# Substitutions in a minibinder designed against ureidoglycolate hydrolase

The binder covered a surface of ureidoglycolate hydrolase, from an unclassified Polynucleobacter, where the target's N-terminus lay beside a strand and loop near its C-terminus. Nonpolar side chains there were bordered by mostly acidic ones.

Target sequence: MIESQIKARSITRDDFSPFGELLMCEGAVTYACNQGRATRYHDLLKNIDVSEGVGRVGLSIYKSTPSSIPFKIEAMERHPLGTQAFIPMTMDPESRYLVAVAPAGEFDKNKILAFIVNGQIGVNYKKGVWHLPIVALDTDMDFLAVDRIGVGINCDETCFFPGELIIK

Starting binder, 79 residues: GRLLTPEQVREFGMTEGEAAETDRLIRQLAAGEITDDEFQSAMRKLQQRMRRQDPRRMGVAAFYALAEVIIAIYDRLMQ

Folding the sequences together gives this model.
């Protein structure tokens, strides 16, 4: 059986833009608020969309134990009826998590990109983008998930053979 | 003969058609008629169809177990 490897890179808005948006303070428009006691990093995610069919916004918490690099991919999933955001709840700059994505449409293993993401950055996947389920790397991480609650088939999976694809 | 045993077919919750499709794909791979990529892609599509029919069928853990059985069968065929 074929064994393939892909190298994870640091995430950037430019590299991630075909797949979604980053919740990231760097480069944001800012406003001073509350007589200077707070700074608003404005409008970081523009495309939360859960409206397909009869859907509503749901907020959930994923409590994740850490894994390590090299990481053997077991499956990727997609949500065709809504976007899905994951926001690290601790916002710890010393934590990291693993993101892997492939374009929406028919799954193409050869188009997977992988990223190591700093724990101060969240992600918002576009509808139907194939993605790796949440993988914390250094320590337990809790993620706020913002996605669709509603009727309809909203989770497709694609599975991998053991060792078929490894992120390093 | 059948590559997947009747016990394995029951264990993985496969229909006779799904088991026959799996056997055919393994034999095509062993004969060099399809590549490893083509085989792996076909098996992923089979798993997706099973999940579409019933989301309780052929989850990730079950697929990994089936994949290990398939690897063992393939290795015996290639000895």
């Amino acid at each position: 059986m074929i064994e393939s490897q892909i190298k994870a890179r640091s995430i950037t808005r430019d590299d991630f833009s075909p797949f979604g948006e980053l919740l990231m303070c760097e480069g944001a428009v800012t406003y001073a608020c509350n007589q200077g006691r707070a700074t608003r990093y404005h409008d970081l995610l523009k495309n939360i969309d859960v409206s397909e069919g009869v859907g509503r916004v749901g907020l959930s918490i994923y409590k994740s134990t850490p894994s390590s690099i090299p990481f053997k991919i077991e499956a990727m999933e997609r949500h065709p009826l809504g976007t899905q955001a994951f926001i690290p709840m601790t916002m710890d700059p010393e934590s990291r998590y693993l993101v892997a994505v492939a374009p929406a449409g028919e799954f193409d293993k050869n188009k997977i990109l992988a990223f190591i993401v700093n724990g101060q950055i969240g992600v918002n996947y576009k509808k139907g983008v194939w993605h790796l389920p949440i993988v914390a790397l250094d320590t337990d991480m809790d993620f706020l998930a913002v996605d669709r609650i509603g009727v309809g088939i909203n989770c497709d999976e694609t599975c991998f053979f053991p060792g078929e694809l490894i992120i390093k | 003969g059948r590559l997947l045993t009747p016990e394995q077919v029951r264990e993985f919750g496969m229909t006779e058609g799904e088991a026959a499709e799996t056997d055919r794909l393994i034999r095509q791979l062993a004969a060099g008629e399809i590549t490893d990529d083509e085989f792996q892609s076909a098996m992923r599509k089979l798993q997706q169809r099973m999940r579409r029919q019933d989301p309780r069928r052929m989850g990730v853990a079950a697929f990994y177990a089936l994949a290990e059985v398939i690897i063992a069968i393939y290795d015996r065929l290639m000895q």

The binder's third and fourth helices lay over target Met1, Cys159, Phe161 and Pro162, with salt bridges to target Glu106, Lys109, Glu157 and Glu164. All structures and outcomes here came from computational prediction, not from measurement. Each round introduced substitutions into the parent, the best binder design up to that point.

## Round 1

With alanine in place of Gln40 and leucine in place of Tyr64, the variant was neither a better nor a poorer predicted binder. Ala40 still touched target Phe161 but no longer reached Glu164, while Leu64 kept the tyrosine's contacts with target Glu74 and Pro162. The starting design remained the parent.

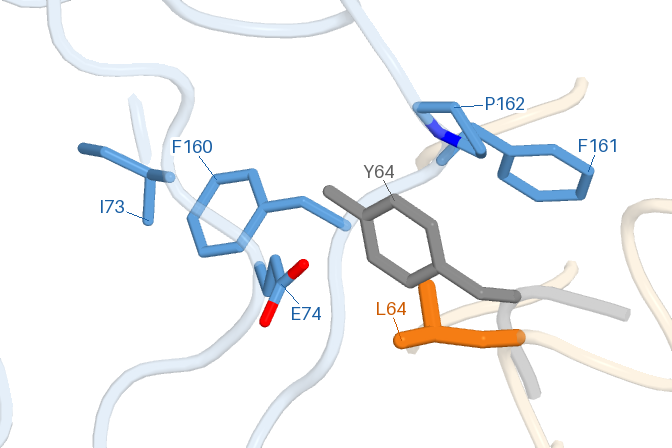
Leucine (orange, new) in place of Tyr64 (gray, old), near target Glu74 and Pro162 (blue). Dashes in these pictures mark polar contacts in a single prediction; the text counts only contacts that most of the models share.

## Round 2

Methionine in place of Gln40 and tyrosine in place of Ile71 gave a comparable predicted binder, which was not retained. Met40 lay against target Phe161 and Glu164, as glutamine had. Tyr71 added contact with target Phe161 and Pro162, including a hydrogen bond to the proline's backbone, without net benefit.

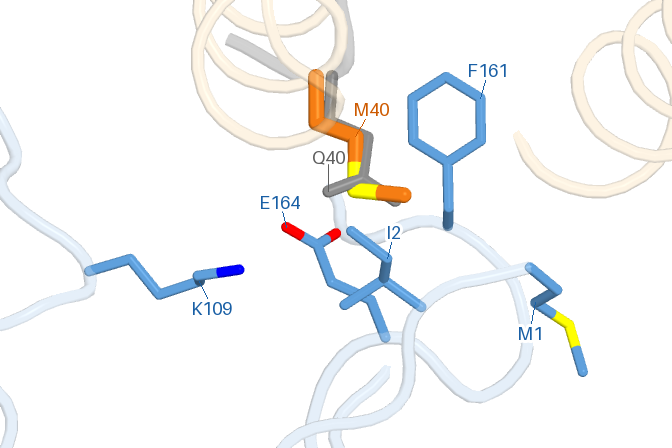
Methionine in place of Gln40, near target Phe161 and Glu164.

## Round 3

Glutamate in place of Asp37 left predicted binding essentially unchanged, and the parent stayed. The longer side chain lost the salt bridge to target Lys109 and only grazed Ile2 and Asn110, suggesting that this bridge was dispensable.

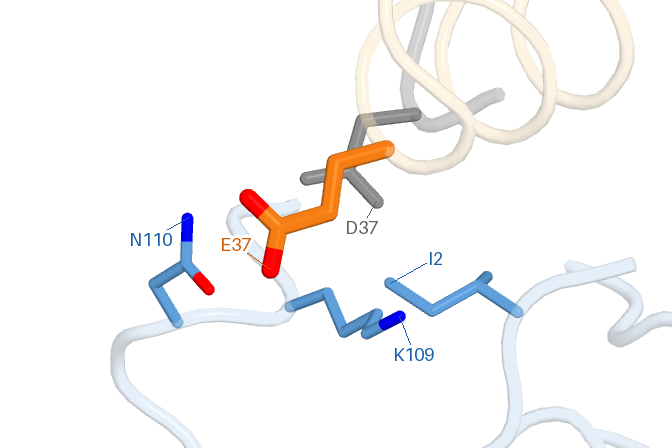
Glutamate in place of Asp37, with target Ile2, Lys109 and Asn110.

## Round 4

Glutamate in place of both Asp37 and Ala67 produced a far poorer predicted binder, which was discarded. It could not be placed reliably on the target. Because Glu37 alone had been neutral, Glu67 was the likely cause: the alanine had sat against target Phe161 and Pro162, where a larger, charged group would probably be crowded and deprived of water.

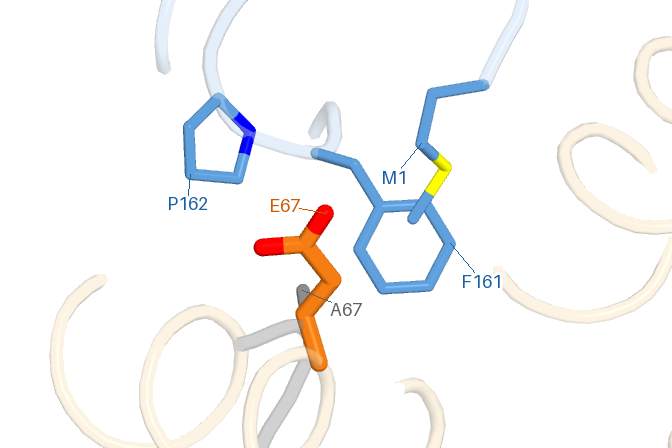
Glutamate in place of Ala67, with target Met1, Phe161 and Pro162.

## Round 5

A variant with tyrosine in place of Asp36, isoleucine in place of Phe39 and leucine in place of Ile70 was an equivalent predicted binder and was not kept. Tyr36 lost the hydrogen bond to the target's Ile2 backbone but lay against Met1 and Phe161. Ile39 largely withdrew from those two target residues, while Leu70 maintained contact with Phe161. Gains and losses may have cancelled.

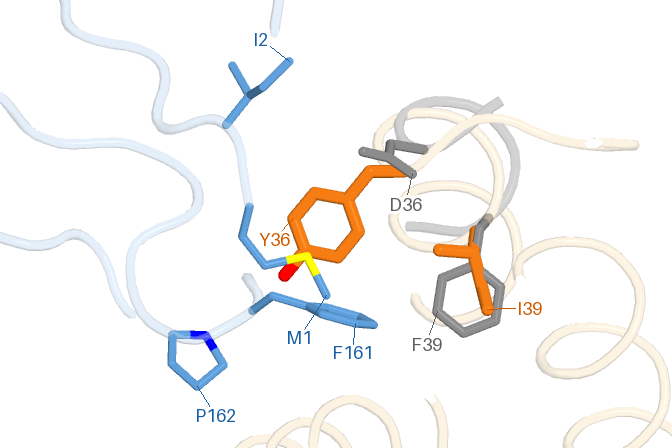
Tyrosine in place of Asp36 and isoleucine in place of Phe39, near target Met1 and Phe161.

## Round 6

Serine in place of Asp37, together with glutamate in place of Ile70, made a poorer predicted binder, so the parent was kept. Ser37 lost the bridge to target Lys109, and Glu70 scarcely reached target Phe161. Since losing that bridge had been tolerated in round 3, the loss of nonpolar contact at position 70 was the likelier explanation, although it was not tested separately.

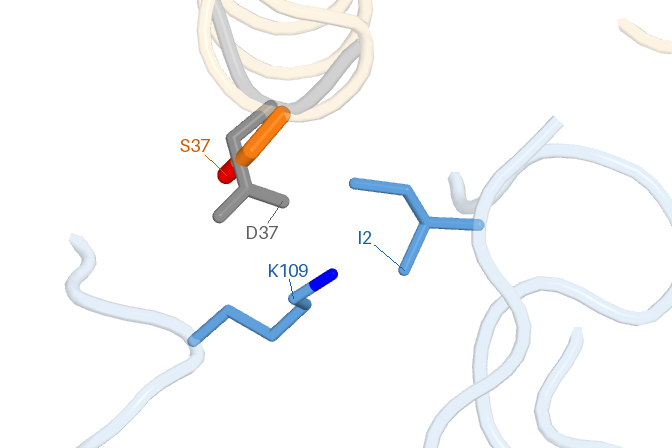
Serine in place of Asp37, with target Ile2 and Lys109.

## Round 7

The predicted binder was no better or poorer with asparagine in place of Arg52 and methionine in place of Glu68. Asn52 removed a positive charge from beside target Arg78, and Met68, like the glutamate, only brushed target Pro162. Both positions appeared peripheral, and neither substitution was carried forward.

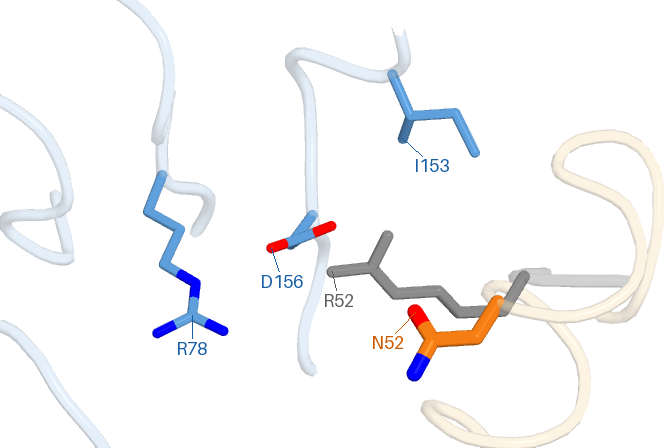
Asparagine in place of Arg52, near target Arg78 and Asp156.

## Round 8

Proline in place of Tyr64 and glutamate in place of Asp75 yielded a similar predicted binder, leaving the parent unchanged. Pro64 gave up contact with target Glu74 and Pro162, and binder position 75 had no consistent partner before or after. Proline usually strains a helix, but new contacts elsewhere, including a hydrogen bond from binder Gln47 to the target's Cys159 backbone, may have compensated.

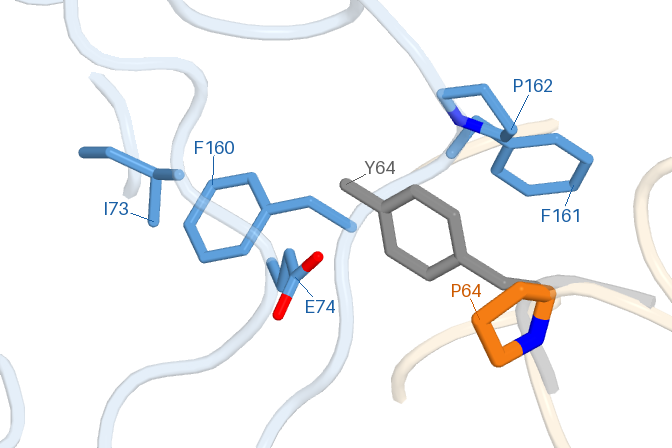
Proline in place of Tyr64, near target Glu74 and Pro162.

## Round 9

The variant carrying glutamate in place of Arg51, tyrosine in place of Phe63 and arginine in place of Tyr64 was a poorer predicted binder and was dropped. Position 51 had formed a salt bridge with target Glu157 and now set a like charge beside it, despite hydrogen-bonding to its backbone. Tyr63 preserved contact with target Cys159, Phe160 and Phe161, and Arg64 paired with target Glu74. The charge reversal was a plausible but unisolated cause.

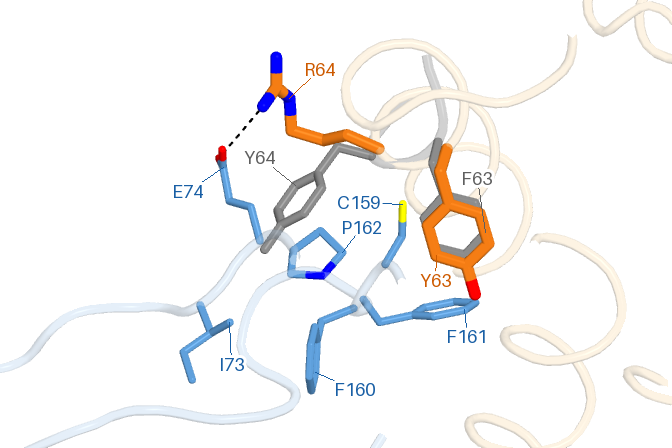
Tyrosine in place of Phe63 and arginine in place of Tyr64, near target Glu74, Cys159 and Phe161.

## Round 10

Asparagine in place of Gln8, with arginine in place of both Gln40 and Tyr64, gave a better predicted binder that became the parent. Position 8 lay outside the interface. Arg40 kept contact with target Phe161 and Glu164 and, although close to the positive Lys109, added contact with Met1 and a hydrogen bond to the Ile2 backbone. Arg64 retained target Glu74 and Pro162 and hydrogen-bonded to the Phe160 backbone. Arginine's long stem and polar tip may have suited this mixed surface, but the individual contributions were unresolved.

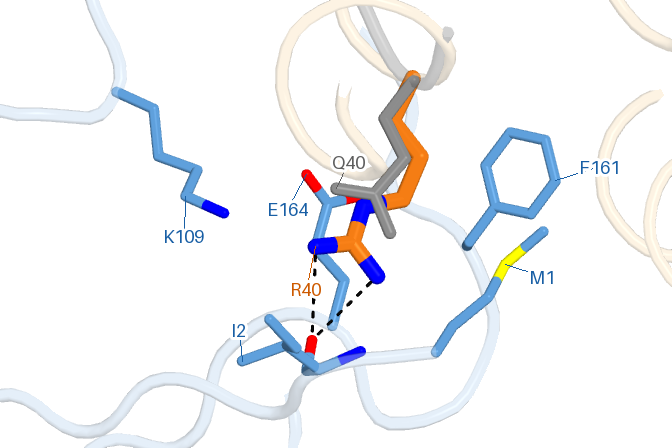
Arginine in place of Gln40, near target Met1, Ile2, Phe161 and Glu164.

## Round 11

With leucine in place of both Met14 and Phe39, the design was a far better predicted binder and was adopted as the parent. Loop position 14 had no lasting target contact in either form. Leu39 kept target Phe161 but released Met1, while binder Ile71 gained contact with Phe161 and binder Tyr74 with Met1. The helices may have settled more closely around this patch, though the contacts did not explain so large a gain.

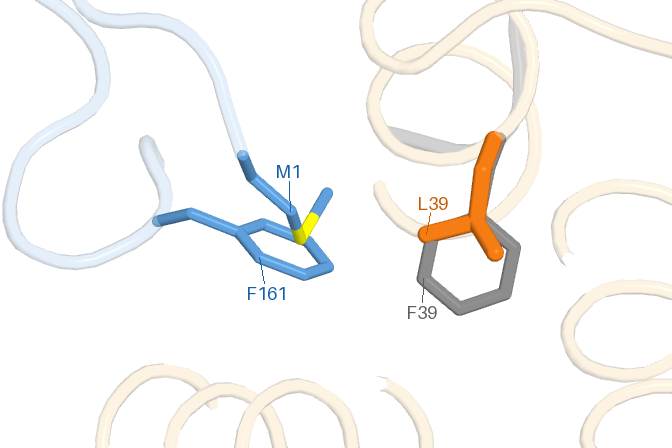
Leucine in place of Phe39, with target Met1 and Phe161.

## Round 12

Methionine in place of Arg44 and serine in place of Arg64 resulted in a far poorer predicted binder, which was set aside. No dependable arrangement on the target emerged. Arg44 had touched target Cys159 and formed a salt bridge with Glu164, and Arg64 had hydrogen-bonded to the target's Phe160 backbone. Position 64 had tolerated other residues in the earlier parent, which tentatively implicated the loss of Arg44.

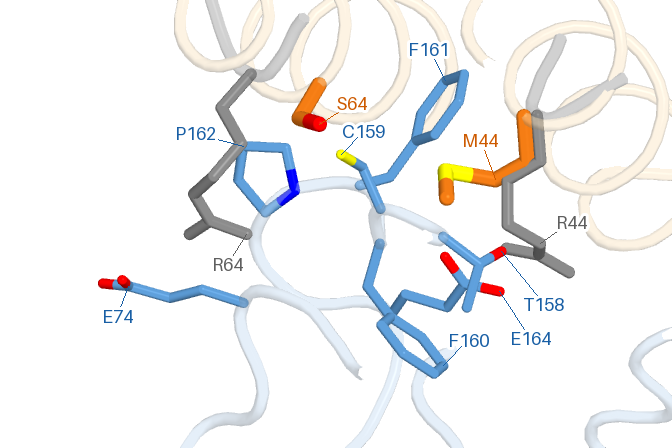
Methionine in place of Arg44 and serine in place of Arg64, laid onto the parent's pose near target Phe160 and Glu164.

## Round 13

A far poorer predicted binder came from glutamate in place of Asp36, valine in place of Asp37 and leucine in place of Ile70, and none was retained. Glu36 still touched target Met1 but lost the hydrogen bond to the Ile2 backbone, and Val37 lost the bridge to target Lys109. Leu70, tolerated in round 5, now hardly met target Phe161, and binder Leu39 also lost that contact. These losses may have compounded one another.

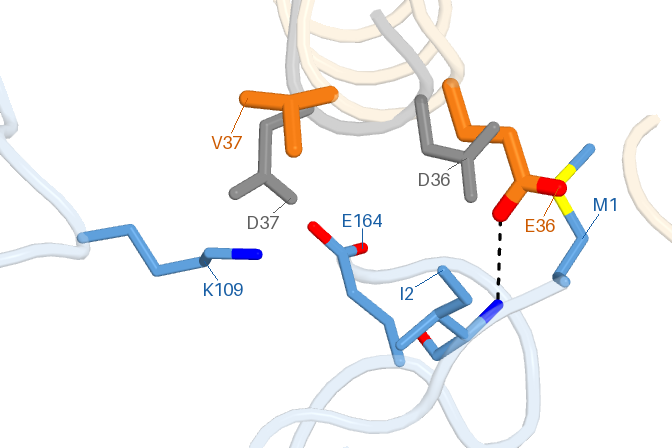
Glutamate in place of Asp36 and valine in place of Asp37, near target Ile2 and Lys109.

## Round 14

Aspartate in place of Ile70 made the design a far poorer predicted binder, and the parent stood. The model found no reliable position for the variant. Isoleucine had rested on target Phe161, whose nonpolar ring would be a poor partner for a short, charged side chain, an inference consistent with round 6.

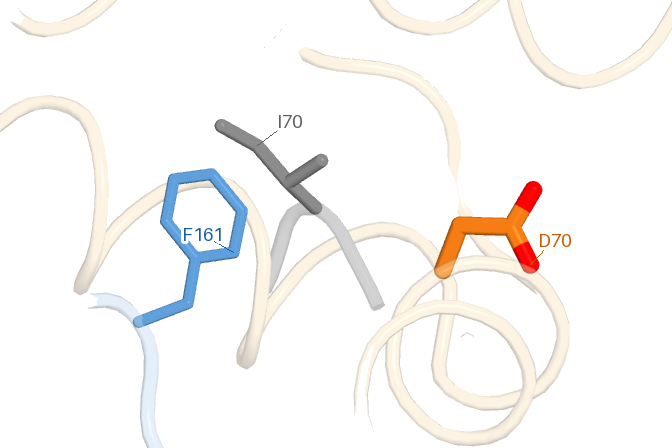
Aspartate in place of Ile70, laid onto the parent's pose beside target Phe161.

## Round 15

With serine in place of Asp36, the variant was a poorer predicted binder and was not kept. Ser36 still touched target Met1 but lacked the hydrogen bond to the Ile2 backbone. That bond probably mattered in this parent; Tyr36 had also lacked it in round 5, where added contact with target Phe161 may have compensated.

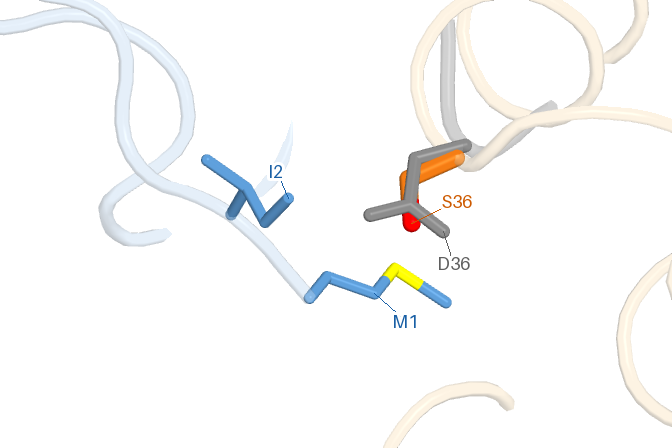
Serine in place of Asp36, with target Met1 and Ile2.

## Round 16

Glutamine in place of Asp36, tryptophan in place of Arg40 and methionine in place of Ala67 gave a far poorer predicted binder, which was discarded. Its placement was too uncertain for contacts to be assigned. The substitutions removed the side chains that had hydrogen-bonded to the target's Ile2 backbone, including the arginine paired with target Glu164, and added bulk beside target Phe161. Any of them could have been responsible.

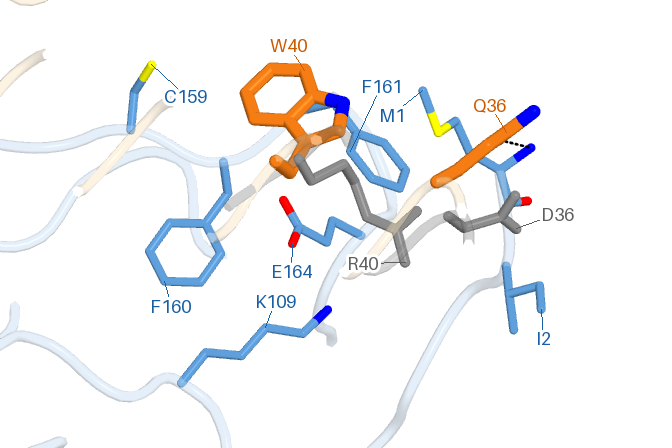
Tryptophan in place of Arg40 and glutamine in place of Asp36, near target Ile2, Phe161 and Glu164.

## Round 17

Histidine in place of Gln47 produced a better predicted binder, which became the parent. The glutamine had only skimmed target Glu157 and Cys159, and the histidine only skimmed Cys159. Binder Arg40 lost contact with target Met1, and nothing in the contacts accounted for the improvement.

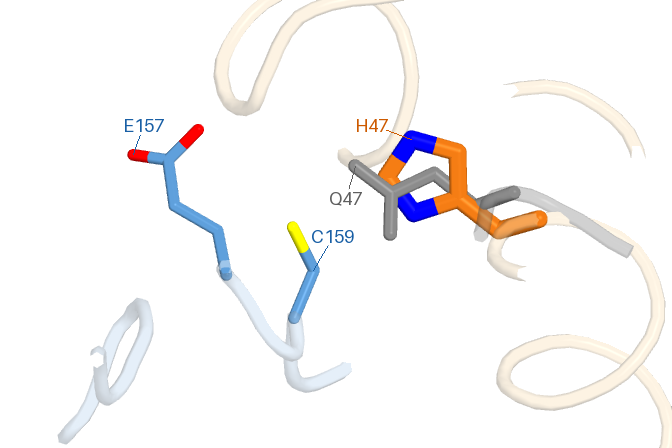
Histidine in place of Gln47, with target Glu157 and Cys159.

## The final design and what the predictions favored

The round 17 design was the best overall and a far better predicted binder than the start, with a confidently modelled interface. It carried the substituted residues Asn8, Leu14, Leu39, Arg40, His47 and Arg64.

Final binder: GRLLTPENVREFGLTEGEAAETDRLIRQLAAGEITDDELRSAMRKLHQRMRRQDPRRMGVAAFRALAEVIIAIYDRLMQ

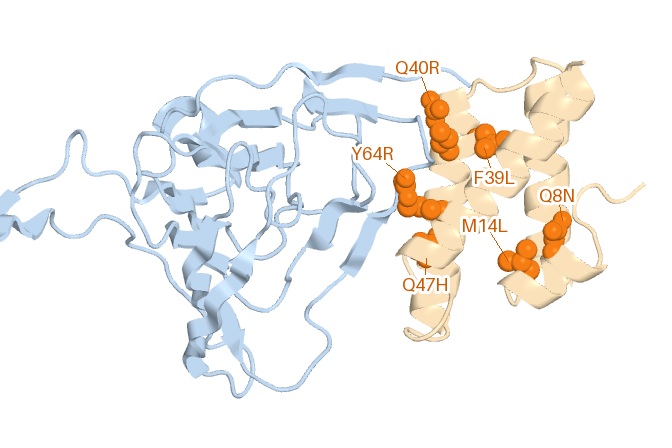
The final complex, with the target pale blue, the binder pale orange and side chains that differ from the start as orange spheres.

The predictions favored a nonpolar enclosure for target Phe161, formed by binder Leu39, Met43, Phe63, Ala67, Ile70 and Ile71, with binder Val60 and Phe63 covering target Cys159. Around it, they favored binder Asp36 and Arg40 hydrogen-bonding to the target's Ile2 backbone, and binder Arg64 to the Phe160 backbone. The acidic border was matched by positive binder residues: Arg40 and Arg44 for target Glu164, Lys45 for Glu106 and Arg51 for Glu157, although these pairings were not tested individually.

The predictions disfavored acidic side chains at binder positions 67 and 70, and shortening Asp36 to serine. Less certainly, because other substitutions accompanied them, they argued against added bulk at position 67, tryptophan at position 40, loss of Arg44 and charge reversal at position 51.